Substitutions in an antibody Fv directed against a bacterial EVE domain-containing protein

The target is a bacterial EVE domain-containing protein.

Target sequence: MSHWLFKSEPSTWGWKDQMAKGDAGEEWDGVRNYQARNFMRQMQVGDRGFFYHSQKEKAIVGIVEVIAPAHPDSTTDDDRWECVNIKAVCPVKTPVTLAMIKADPRLAEMVLVRSSRLSVQPVEPAEWAVICDMAGVPDL

Starting Fv, numbered sequentially along each chain: VH: DVKLQESGGGLVQPGGSLKLSCAASGFTFSKKELSWVRQTPEKRLEWVAYIGVPPSITYYPDTVKGRFTISRDNAKNTLYLQMNSLKEDTAMYYCARVGKEERKHNALDVWGAGTTVTVSS VL: DIQMTQSPSSLSASLGGKVTITCKASQDVYSRVAWYQHKPGKGPRLLIHYASDLQPGIPSRFSGSGSGRDYSFSISNLEPEDIATYYCLQYFAPLTFGGGTKLEIK

The two are predicted to dock like this:
């Protein structure tokens, strides 16, 4: 079981939007970066991820689950681009900010810290556990 | 021209079943999400089913959950609605395409002309 | 479920005039509101999405506005072809429609 992190600008698609879709979830469309697309190709149904608000907030605010594997992105006719579907699982109890992550030496090698522009990225099992504890949610 | 055309409506007895079809043309059907919406005799519009790009992604309101099944055949560019245990389901049934702009726009942007289902004893 | 309370239920107005229809959501829908025109024998036609964004090919005499729970839709310079029933839709959560407004032109 693999763990991921999904970045979104809350003005475009925020946690409230993801929650409102319920169990139907939503395509994680609009990704135009090969590295992020390749990570989505590795995802399996049931994988869990962090929902991260980018821009001003810069914080993990929720937990999501992959509900469909990579498939053509419905927002383009260009077949190079693919997306997964995700649904909201639960909000975190405490938002975990980028500043909190950077301050924790256990998270120093996290992709979020080292690759600020990568909108879909893997999270190692030990990193996942630390962040879930900081966020006040069970290690799912 | 983007077009949706429903068929398969008719008169059915309570407890009966009916399968509606929606033929699509003018767009890449397999890349679009779709819904069924019905208009009751009181002229209310009610959403009744949603299907994602992966056909396994489906969603229903409680009023029809367990009785209606949405499905798609991407090779035939056709959307379906299987309706079972019909009761208070008399309506004009429309198929509709979900409009998308990187999660910004999930309104139904193209509709068919509808097909009438009448449930009467 | 999010309720959309649309008013008025019917309207009568003169050619060349202006009408305004409102929808109030039972909770914030963050501008995820669309407006539809529906004529007998045809499917609904999407006019406006995201509260104020006009669909391609829709005349600029149609307009929408609002935020939060309160949304408005207006038609200016009314024409005979505008005789129809109009519906709002929220698509923030599972889809729900307003009750509709039947427009007649004298």

All structures and binding outcomes here come from prediction, not measurement.

The first variant carries heavy-chain K31H in CDR-H1, where lysine forms a salt bridge with target Asp79 and a hydrogen bond to the Asp77 backbone. Predicted binding is much stronger, and this becomes the current lead. Histidine packs against target Pro72, Asp77 and Asp79 and hydrogen-bonds to Asp79 and the Thr76 backbone. Heavy-chain Thr28, Lys32 and Asn106 also gain hydrogen bonds, suggesting that the compact, polar ring seats the whole interface better.

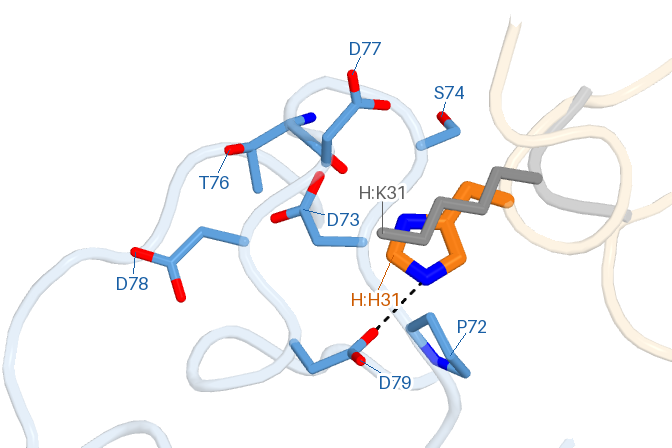
Heavy-chain K31H near target Pro72, Thr76, Asp77 and Asp79, with the old side chain gray, the new orange and target residues blue. In every panel, a dashed line is a polar contact in that particular model; some don't hold up in repeat predictions, and the text doesn't count them.

Light-chain Y30D replaces a CDR-L1 tyrosine resting against target Lys16. Predicted binding is essentially unchanged, and the substitution is dropped. Aspartate forms a salt bridge with Lys16 but lies near target Asp17, so attraction and repulsion may cancel.

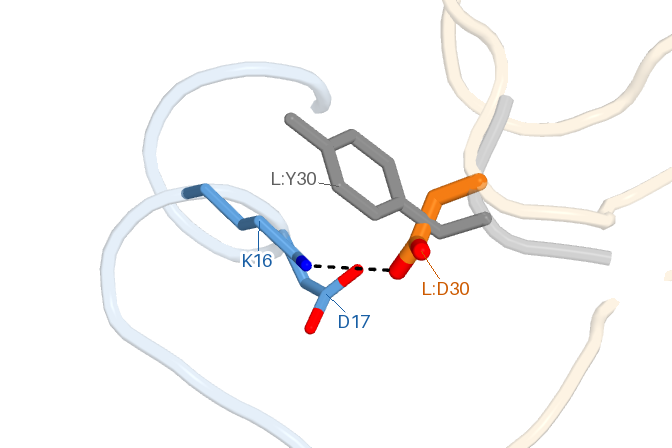
Light-chain Y30D with target Lys16 and Asp17.

The next variant combines heavy-chain T28D, E33K and V53A with light-chain Y30L. The original residues contact target Asp77, Glu27, His71 and Lys16, respectively. It is expected to be a much weaker binder and is discarded. Leu30 still packs, but Asp28 has no stable contact, Lys33 and Ala53 only graze the target, and heavy-chain His31 loses its hydrogen bonds. An aspartate facing an acidic loop is a plausible contributor, though not isolated here.

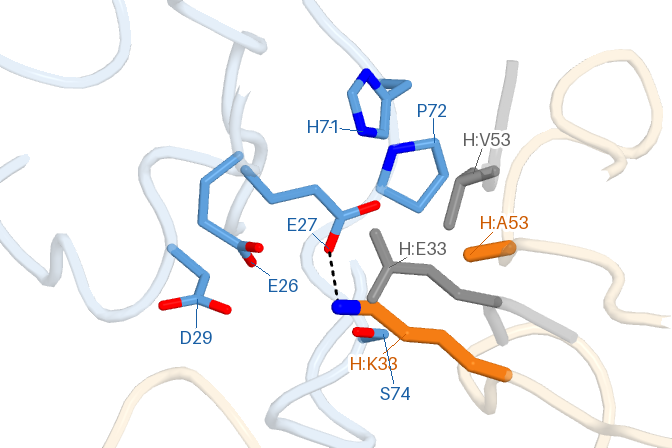
Heavy-chain E33K and V53A near target Glu26, Glu27, His71 and Ser74.

Heavy-chain T28K alters the threonine that hydrogen-bonds to target Asp77. Predicted binding is improved, and the variant becomes the current lead. Lysine packs against Asp77, bonds to its backbone and forms a salt bridge with Asp79. Its length and positive charge probably suit this acidic loop.

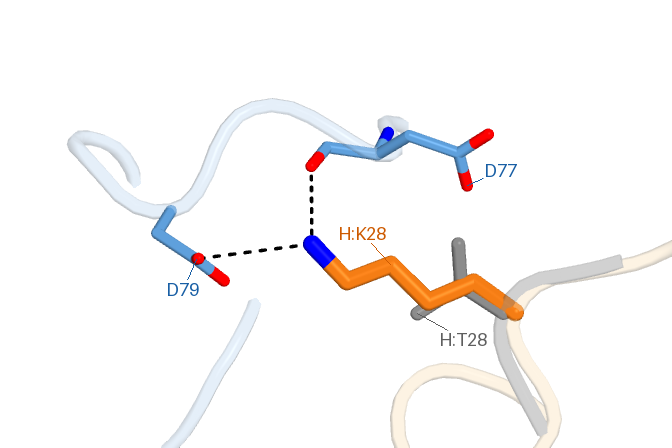
Heavy-chain T28K with target Asp77 and Asp79.

Heavy-chain H31K and K32N are paired with light-chain R32G and F92G. Heavy-chain His31 and Lys32 engage the target's Pro72–Asp79 loop, while light-chain Arg32 pairs with Asp17 and Phe92 lies against Lys16, Asp17 and Ala20. The set is predicted to impair binding greatly and is not kept. The Fv shifts and forms some new contacts, but Asn32, Gly32 and heavy-chain Lys28 are disengaged. Weakening both sides of the interface together may explain the result.

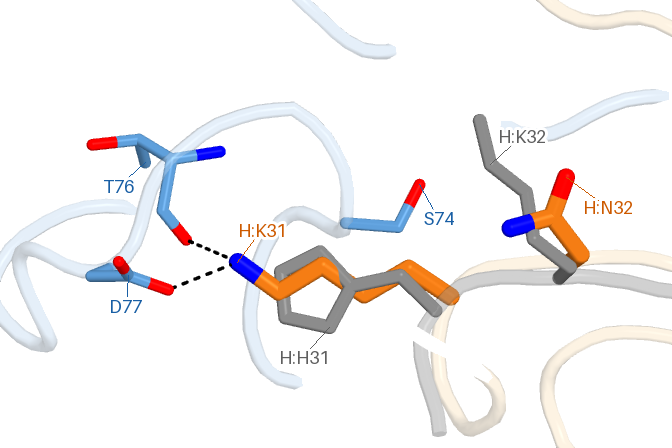
Heavy-chain H31K and K32N near target Ser74, Thr76 and Asp77, with the old binder overlaid on the new pose.

Heavy-chain E33Q neutralizes a glutamate that touches target Glu27 and sits near the like charge of Glu26. Predicted binding stays about the same, as does the current lead. Glutamine removes the repulsion and hydrogen-bonds to Glu26, but gives up packing against Glu27, perhaps an even trade.

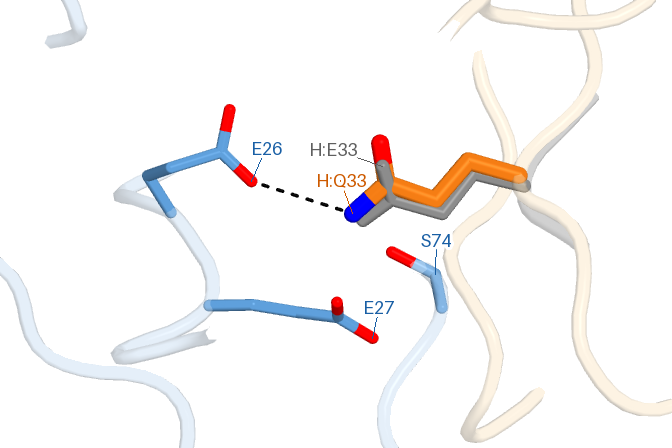
Heavy-chain E33Q with target Glu26, Glu27 and Ser74.

Another variant joins heavy-chain H31R and N106Q to light-chain Y91N and F92Y. His31 grips the acidic loop, Asn106 bonds to target Glu26, Tyr91 bonds through its backbone to Lys21, and Phe92 covers Lys16, Asp17 and Ala20. Predicted binding is weaker, so none is retained. The light-chain contacts largely persist, while Gln106 makes only glancing contact. Arg31 bonds to Asp79 and the Asp77 backbone as heavy-chain Lys28 loses those same bonds, suggesting competition between the two cations.

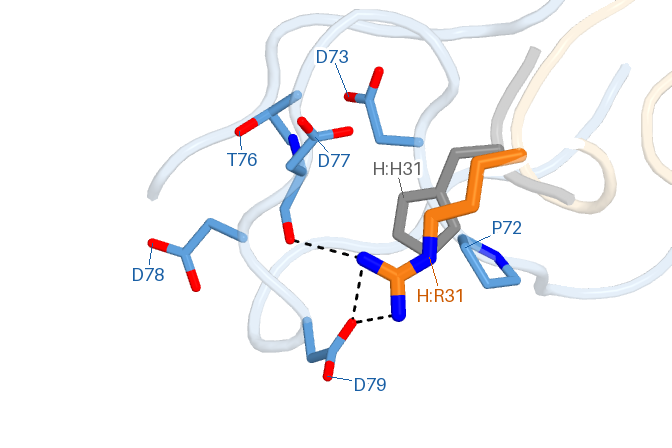
Heavy-chain H31R near target Pro72, Thr76, Asp77 and Asp79.

Heavy-chain N106Q alone lengthens the CDR-H3 amide that bonds to target Glu26. Predicted binding is effectively unchanged, and asparagine stays. Glutamine bonds to both Glu26 and Lys21, a gain possibly offset by lost packing at heavy-chain Glu33 and Lys100.

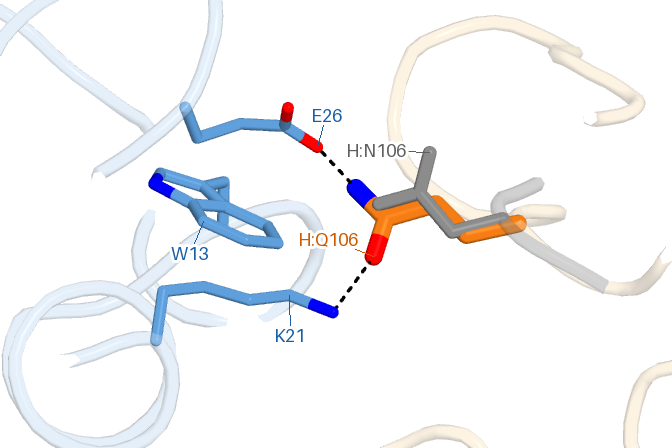
Heavy-chain N106Q with target Trp13, Lys21 and Glu26.

Heavy-chain R103I replaces a CDR-H3 arginine that merely brushes target Thr12. It is expected to reduce affinity and is set aside. Isoleucine makes no lasting contact, and heavy-chain Lys100 stops packing against target Ser74. These small changes explain little, although losing a positive charge near an acidic surface could matter.

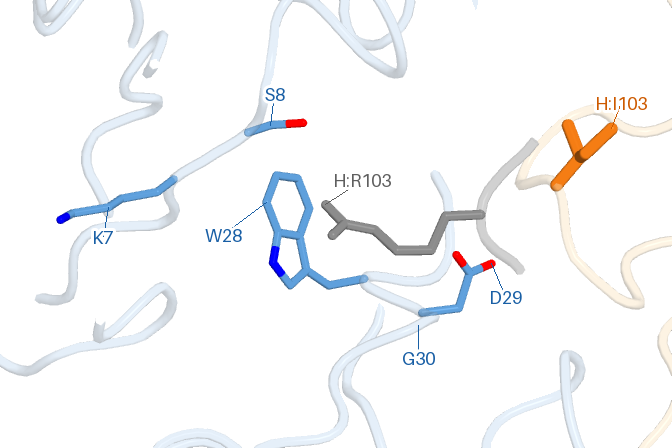
Heavy-chain R103I near target Trp28, Asp29 and Gly30.

Heavy-chain Y59I and R103K are combined with light-chain Y91L and F92M. Tyr59 rests on target Ala24, Arg103 skims Thr12, and Tyr91 and Phe92 meet the Lys16–Lys21 helix. Predicted binding is sharply reduced, leaving the current lead in place. Ile59 and Lys103 behave like their predecessors, but Leu91 loses the backbone bond to Lys21 and Met92 retains only Ala20. A looser hold on the helix is a likely cause.

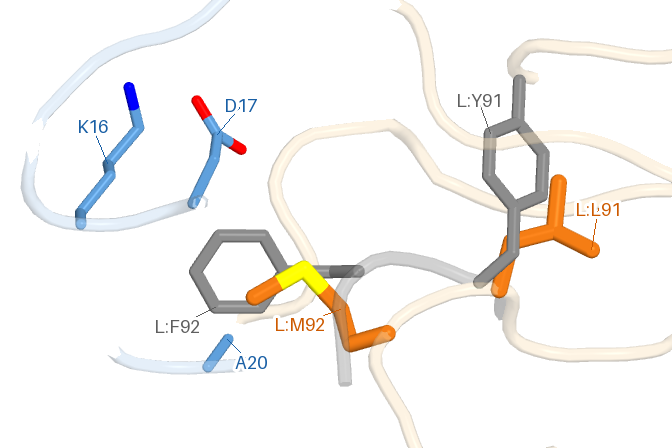
Light-chain F92M and Y91L with target Lys16, Asp17 and Ala20.

The following variant carries heavy-chain Y50F, Y59F and K104T with light-chain R32M. Tyr50 and Lys104 have no consistent contacts, whereas Tyr59 touches target Ala24 and Arg32 pairs with Asp17. Predicted binding is much weaker, and the variant is rejected. No reliable binding arrangement emerges, so contacts cannot explain the result, though the set removes two positive charges and two hydroxyls.

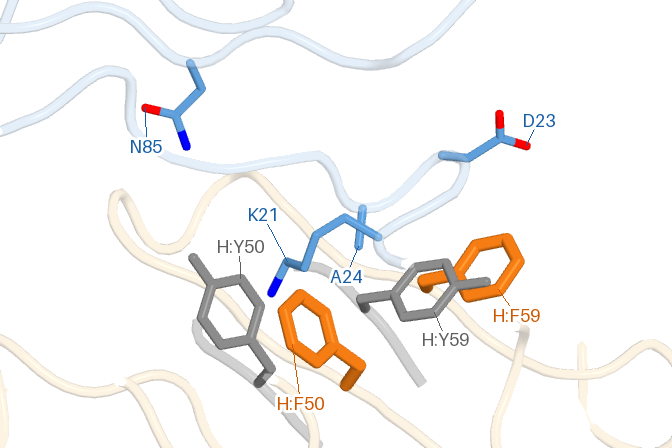
Heavy-chain Y59F and Y50F near target Lys21, Asp23, Ala24 and Asn85.

Heavy-chain H31T exchanges the histidine that contacts target Pro72, Thr76, Asp77 and Asp79. This is predicted to impair binding severely, and histidine is kept. Threonine scarcely reaches the loop, and new contacts from heavy-chain Arg103 to target Trp13, Trp28 and Asp29 do not compensate. Since lysine also fares worse here, the ring's shape and hydrogen bonding appear to matter more than charge.

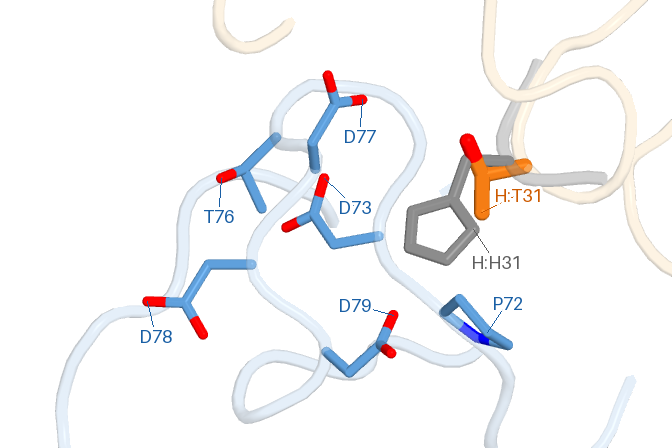
Heavy-chain H31T near target Pro72, Thr76, Asp77 and Asp79.

Heavy-chain E33Q and P54A are introduced with light-chain R32K and Y91T. Glu33 faces target Glu26 and Glu27, Pro54 packs against Ala68 and His71, Arg32 pairs with Asp17 near Lys16, and Tyr91 bonds to Lys21. The combination is expected to enhance affinity and becomes the current lead. Gln33 bonds to both glutamates, Ala54 retains His71, Lys32 keeps the salt bridge without crowding Lys16, and Thr91 preserves the backbone bond. Heavy-chain Val53 and Ile57 gain packing against target Pro72 and Asn85. Reduced repulsion and closer packing may both help, but no substitution can be credited individually, and E33Q alone makes little difference.

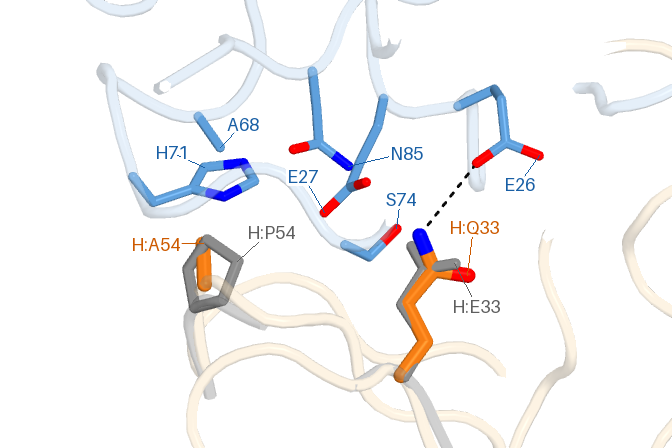
Heavy-chain E33Q and P54A near target Glu26, Glu27, Ala68 and His71.

Heavy-chain V53F enlarges a CDR-H2 valine lying against target His71 and Pro72. Predicted binding is far weaker, and valine remains. Phenylalanine touches the same residues, but heavy-chain His31, Ala54 and Ile57 each lose packing, suggesting that its bulk pushes its neighbors away.

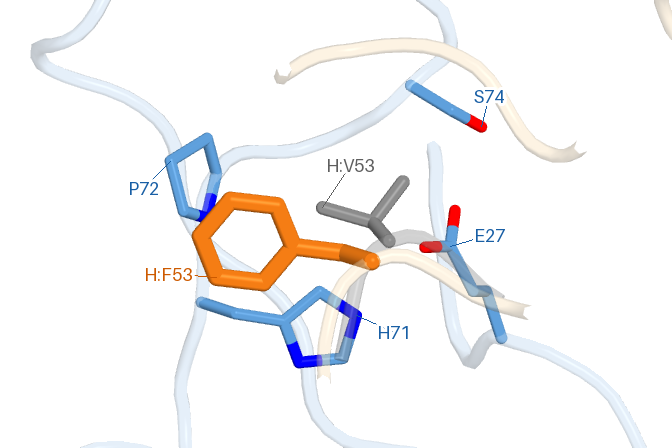
Heavy-chain V53F with target Glu27, His71, Pro72 and Ser74.

The best design carries heavy-chain T28K, K31H, E33Q and P54A with light-chain R32K and Y91T. Its interface is modelled confidently, and it is expected to be a much stronger binder than the starting Fv.

Final sequences: VH: DVKLQESGGGLVQPGGSLKLSCAASGFKFSHKQLSWVRQTPEKRLEWVAYIGVAPSITYYPDTVKGRFTISRDNAKNTLYLQMNSLKEDTAMYYCARVGKEERKHNALDVWGAGTTVTVSS VL: DIQMTQSPSSLSASLGGKVTITCKASQDVYSKVAWYQHKPGKGPRLLIHYASDLQPGIPSRFSGSGSGRDYSFSISNLEPEDIATYYCLQTFAPLTFGGGTKLEIK

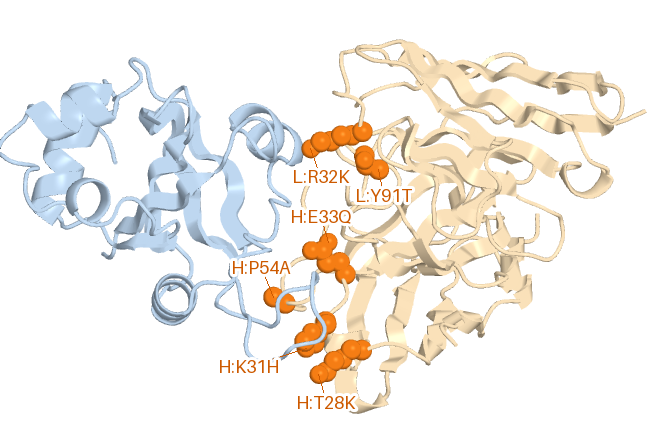
The final complex, with the target pale blue, the binder pale orange and side chains that differ from the start as orange spheres.

Overall, the predictions favor positive and hydrogen-bonding side chains against this acidic surface, provided they fit. Heavy-chain His31 and Lys28, the best-supported choices, hold the target's Pro72–Asp79 loop together with Lys32. Heavy-chain Lys100 pairs with target Glu26, Glu27 and Asp29, assisted by the neutral amides Gln33 and Asn106, and arginine is preferred to isoleucine at 103. Modest hydrophobic residues at heavy-chain 53, 54 and 57 cover the patch around target Ile67, His71 and Pro72. On the light chain, the better designs keep a cation at 32 for target Asp17, a backbone bond from 91 to Lys21, and phenylalanine at 92 against the helix. The predictions disfavor replacing heavy-chain His31 or adding bulk at 53 and, less certainly, placing an acid at heavy-chain 28 or stripping the light chain's helix contacts.